The target is a cyclic nucleotide-binding domain-containing protein from Bacillota.

Target sequence: MNFKMLDGEKVIKEGKANRSNFINAQGGKLYLTNKRLVFVGHGKNIGEGTIAVELNEILTYGKAFTFSIFLPIPIPNAMKVVTQKGKKYKFTVYGRKKWIKEINNKINV

Starting minibinder sequence: MKMTPEEYVERIFKDLQKYQFAKVVLEKISDNVYSIKVYDDDDDDDYDEYIIYYDKENNRLIIEFEDEYTYINL

All structures and binding changes described here are computed predictions, not laboratory measurements.

## Mutant 1: D40Q and D41E

In a binder loop, D40 lies against target G95 and K97 and hydrogen-bonds to the K97 backbone, while D41 rests on target Y94. The takeaway for D40Q with D41E is that predicted binding deteriorates, so the starting design remains the current lead.

Q40 moves to target P76 and R96. E41 gains a salt bridge to target K98, but binder D48 loses its bridge to K97. The longer side chains may fit this loop less well against the target's basic helix.

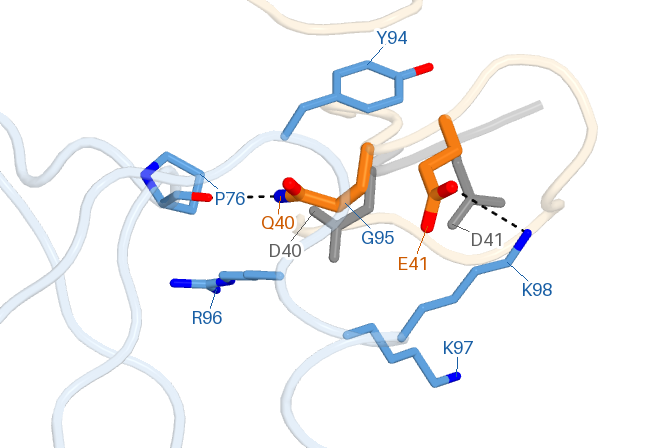
D40Q and D41E near target P76 and Y94 to K98, with old side chains gray, new ones orange and target residues blue. Only one of the repeated predictions is pictured each time, with dashes for its possible hydrogen bonds; the description keeps to bonds found in a majority of the models.

## Mutant 2: Y8F and R11H

On the binder's first helix, Y8 grazes target P72 and R11 hydrogen-bonds to the backbone of target F70. Should Y8F and R11H be adopted, the target is expected to be held about as tightly.

Neither new residue keeps a steady contact, which suggests that the original interactions contribute little. The current lead stays.

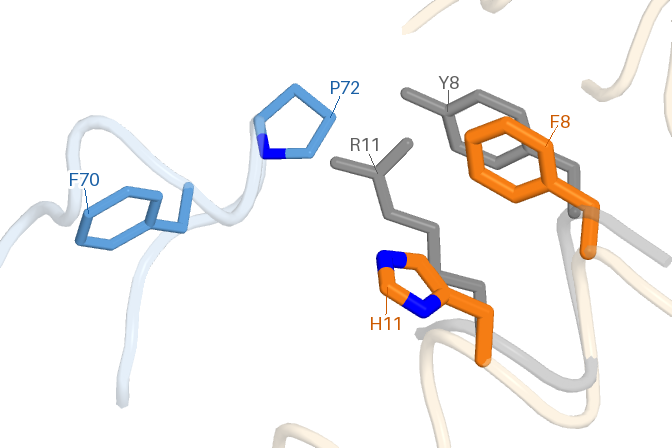
R11H and Y8F with target F70 and P72.

## Mutant 3: L16V and F21W

Binder L16, in the first helix, packs against target L71 and I73, and F21, in the following loop, covers target I75, P76 and N77. What is modeled here is L16V with F21W, and it appears to impair binding.

V16 only brushes target I73 and I75. The binder shifts, with W21 settling against target K16 to N18 and T92 to Y94, and salt bridges to target K97 and K98 are lost. The bulkier indole may not fit the phenyl ring's site. The pair is dropped.

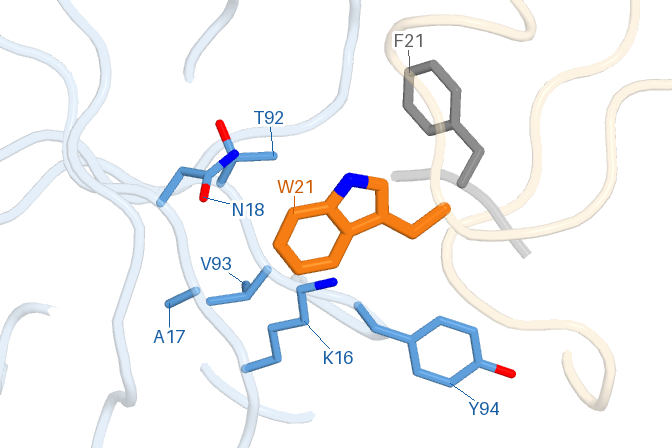
F21W with target K16 to N18 and T92 to Y94, the old binder laid onto the new pose.

## Mutant 4: D46G and E66D

Both substitutions fall in binder loops, where D46 forms a salt bridge with target K97 and E66 leans on target F65. All told, the D46G and E66D variant is predicted to bind much like the current lead, which is retained.

G46 hardly reaches K97, but binder D40 now pairs with that lysine, perhaps compensating. D66 still meets target F65.

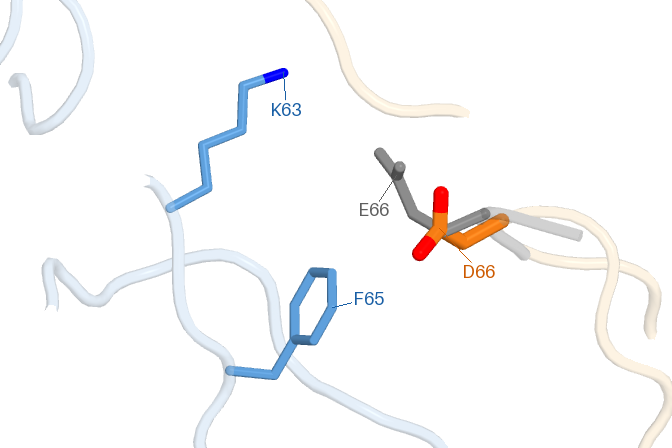
E66D with target K63 and F65.

## Mutant 5: R11Y and L16V

In the first helix, binder R11 bonds to the target F70 backbone and L16 contacts target L71 and I73. For R11Y with L16V, the takeaway is that modeled binding holds steady, and the current lead stands.

Y11 and binder Y8 now pack on target L71, possibly offsetting the shorter reach of V16. Since L16V is tolerated here, F21W becomes the likelier cause of the loss in mutant 3.

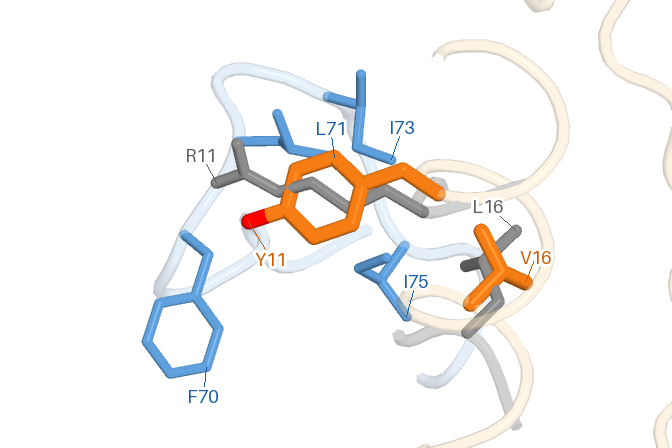
L16V and R11Y with target F70, L71, I73 and I75.

## Mutant 6: D46S and E66D

Binder D46 pairs with target K97, and E66 touches target F65. With D46S and E66D in place, the target is predicted to be held about equally tightly.

S46 makes only glancing contact with K97, and D66 stays on F65. This time no replacement salt bridge appears, so the charge at binder position 46 seems dispensable. The current lead is unchanged.

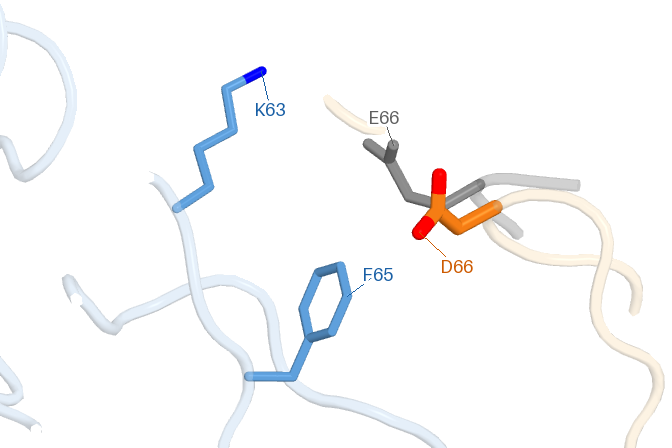
E66D beside target K63 and F65.

## Mutant 7: F65L and E68M

The binder's F65, on its fourth strand, packs against the target's F65, P74 and P76. Binder E68, on the fifth strand, has no lasting contact. The modeled combination of F65L and E68M appears to enhance binding, and it becomes the current lead.

L65 gives up P76 but keeps target F65 and P74, where M68 joins it. Binder T70 reaches target I73, and E66 switches to a salt bridge with target K63. A flexible, nonpolar methionine plausibly suits this hydrophobic patch better than a carboxylate, although the two substitutions are not tested separately.

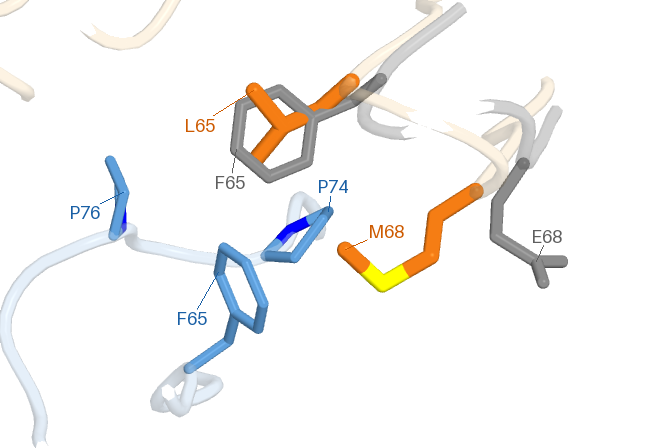
F65L and E68M with target F65, P74 and P76.

## Mutant 8: I12L and K18Q

In the binder's first helix, I12 packs on target L71, while K18 makes no stable contact. Overall, the I12L and K18Q variant binds about the same in the prediction and is not carried forward.

L12 lightly touches target L71 and I73, and Q18 remains off the interface. Close packing at position 12 seems unnecessary.

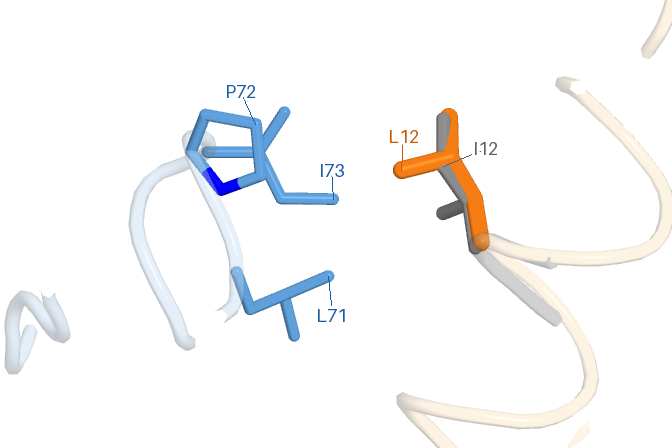
I12L with target L71, P72 and I73.

## Mutant 9: N32D and E66D

Binder N32 sits in a loop with no steady target contact, and E66 now pairs with target K63. The takeaway for N32D with E66D is that computed binding is essentially unchanged, so the current lead remains.

D32 is still unengaged. The shorter D66 loses the salt bridge and just skims target F65, while binder L65 picks up target P76. That bridge is probably a minor contributor.

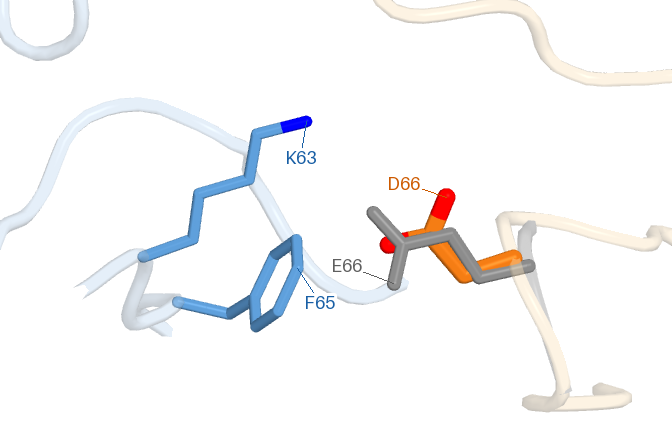
E66D near target K63 and F65.

## Mutant 10: D40F and E66F

In the current lead, binder D40 hydrogen-bonds to the backbone of target G95, R96 and K97, and E66 pairs with target K63. Should D40F and E66F be adopted, the target is expected to be held far more weakly.

F40 packs on target P76 and R96, and F66 on target F65, but the polar interactions of both old residues vanish. Because the K63 bridge was expendable in mutant 9, suspicion falls mainly on position 40: a phenyl ring cannot replace a carboxylate that accepts hydrogen bonds from the backbone at the start of a helix. Neither substitution is kept.

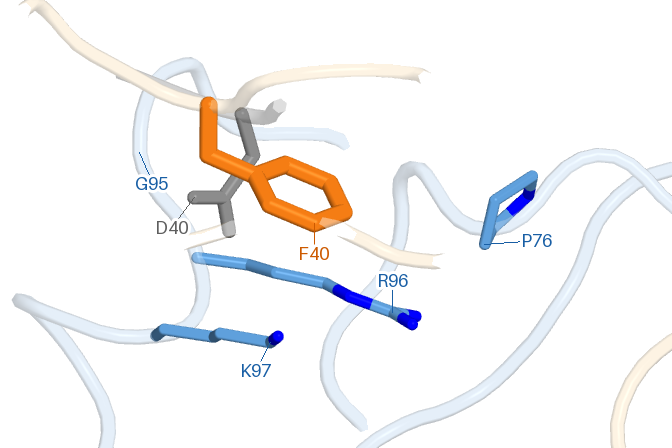
D40F with target P76, G95, R96 and K97.

## Mutant 11: Y47Q and I63E

Binder Y47, in a loop, grazes target K97, and I63, on the fourth strand, packs against target I73. When Y47Q and I63E are modeled together, they appear to impair binding severely, and both are discarded.

Q47 leaves the target. E63 still lies on I73, while binder I12 and T70 lose their packing on target L71 and I73. The likely cost is burying a charge against a hydrophobic loop, though Y47Q may contribute.

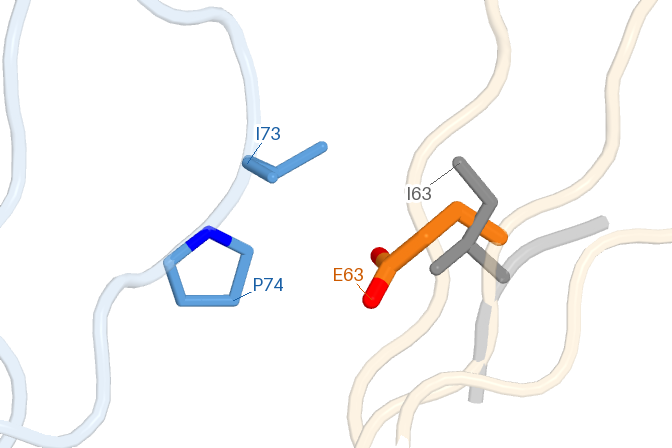
I63E with target I73 and P74.

## Mutant 12: D48S and I63G

From the binder's third strand, D48 forms salt bridges with target K63, R96 and K97 and rests on P76. Binder I63 contacts target I73. Taken together, D48S and I63G give a variant predicted to bind much more weakly than the current lead.

S48 keeps P76 and hydrogen-bonds to R96 but cannot balance the clustered positive charge, and G63 has no side chain to offer I73. New salt bridges from binder D40 and D46 evidently fail to compensate. Either loss could dominate, and the pair is set aside.

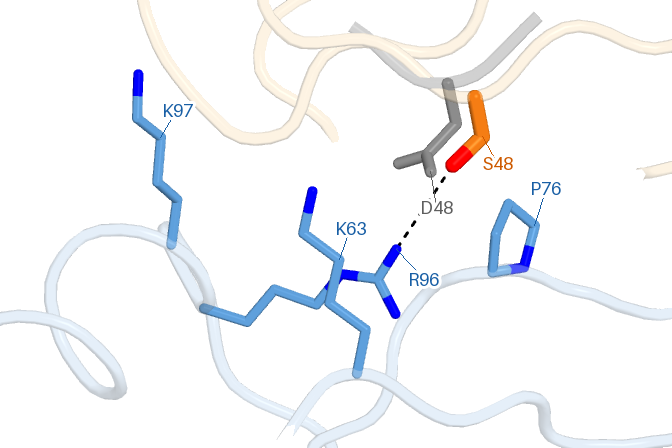
D48S with target K63, P76, R96 and K97.

## Mutant 13: F21L and I63T

Binder F21 spans target I75, P76 and N77, and I63 meets target I73. For F21L with I63T, the upshot is that predicted binding declines, leaving the current lead in place.

L21 retains only N77, and T63 stays on I73 with a smaller, more polar side chain. Both substitutions reduce hydrophobic cover of the target loop, which may explain the result.

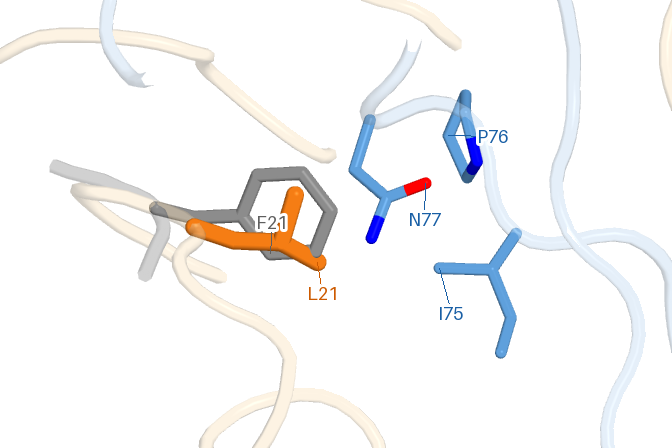
F21L with target I75, P76 and N77.

## Mutant 14: I12L and Q20D

Binder I12 rests on target L71, and Q20, in the loop after the first helix, brushes target Y94. If I12L and Q20D are adopted, the target is predicted to be held more tightly. This mutant becomes the current lead.

L12 lightly touches target L71, P72 and I73, while D20 now packs on Y94. I12L brought no gain in mutant 8, which points toward Q20D without isolating it. An added acid may also complement this lysine-rich target, although D20 forms no salt bridge.

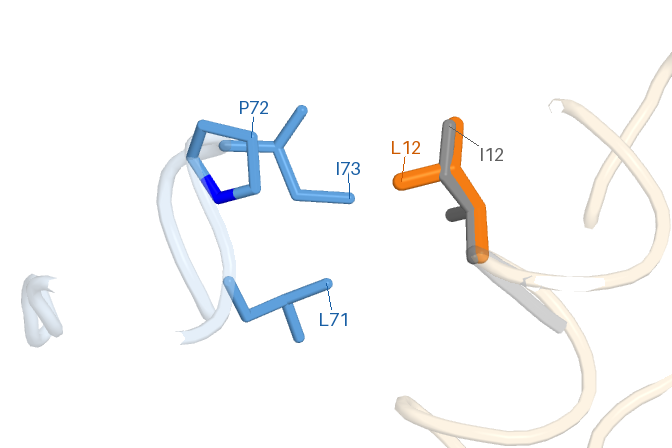
I12L beside target L71, P72 and I73.

## Mutant 15: E66G and I72F

In the current lead, binder E66 makes only light contact with target K63 and F65, as does I72, on the fifth strand, with target P72. Modeling E66G with I72F suggests that binding is impaired, so neither is kept.

Both new residues lose touch with the target, but such faint contacts hardly explain the decline. Glycine may loosen the turn between the strands bearing binder L65 and M68.

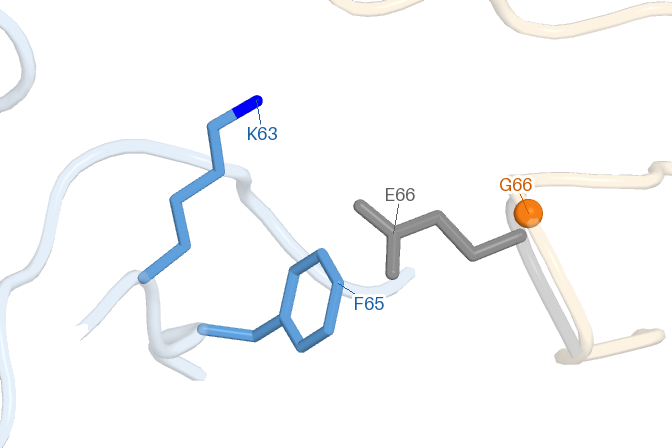
E66G with target K63 and F65.

## Mutant 16: Y19F and D20E

Binder Y19 packs on target L71 and I75, and its loop neighbor D20 on target Y94. All told, the Y19F and D20E variant is predicted to bind no differently, and the current lead stays.

F19 and E20 preserve those contacts. The ring at position 19 seems to matter more than its hydroxyl, and position 20 accepts either acid.

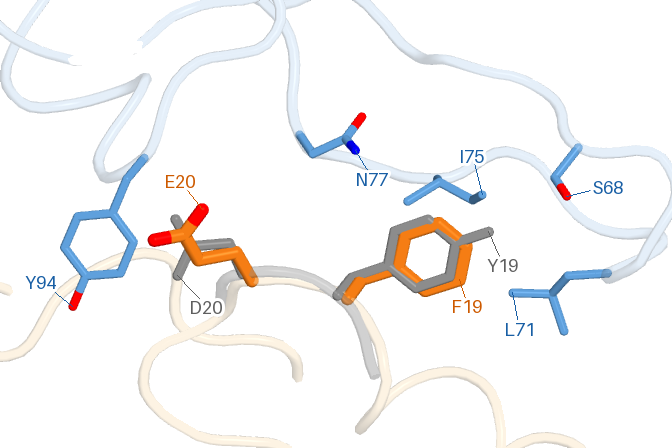
Y19F and D20E with target S68, L71, I75, N77 and Y94.

## The resulting design

Mutant 14 is the best design overall. It carries I12L, Q20D, F65L and E68M, and is predicted to bind far better than the starting design, with a confidently modeled interface.

Final sequence: MKMTPEEYVERLFKDLQKYDFAKVVLEKISDNVYSIKVYDDDDDDDYDEYIIYYDKENNRLIIELEDMYTYINL

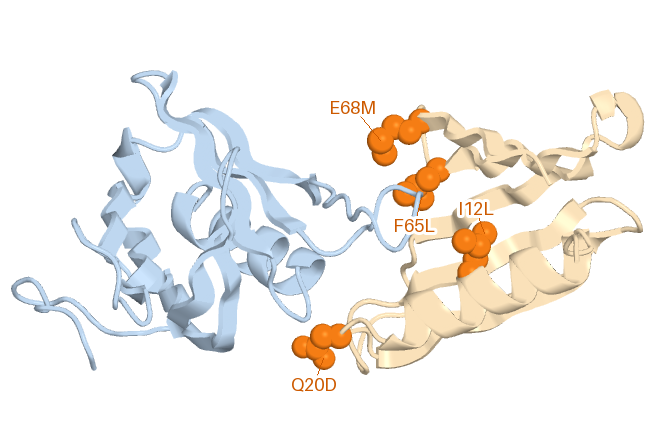
The final complex, with the target pale blue, the binder pale orange and side chains that differ from the start as orange spheres.

## What the target favors

The predictions favor nonpolar cover for target F65 and the loop from L71 to P76. Binder L16, Y19, F21, V38, Y50, I63, L65 and M68 supply it, with Y50 also hydrogen-bonding to the P74 backbone. Phenylalanine is preferred at 21, isoleucine at 63, an aromatic ring at 19, and the leucine and methionine pair at 65 and 68.

The target's basic patch, K63 and R96 to K98, favors acids: aspartate at binder position 40 to meet the backbone, and at 48 among the positive charges. An acid at 20, beside target Y94, also appears helpful. Binder positions 11, 12 and 46 look more forgiving.

Although every substitution is tested with a partner, the predictions argue against replacing D40 or D48 with neutral residues, resizing F21, placing a charged, polar or tiny residue at 63, and combining glycine at 66 with phenylalanine at 72.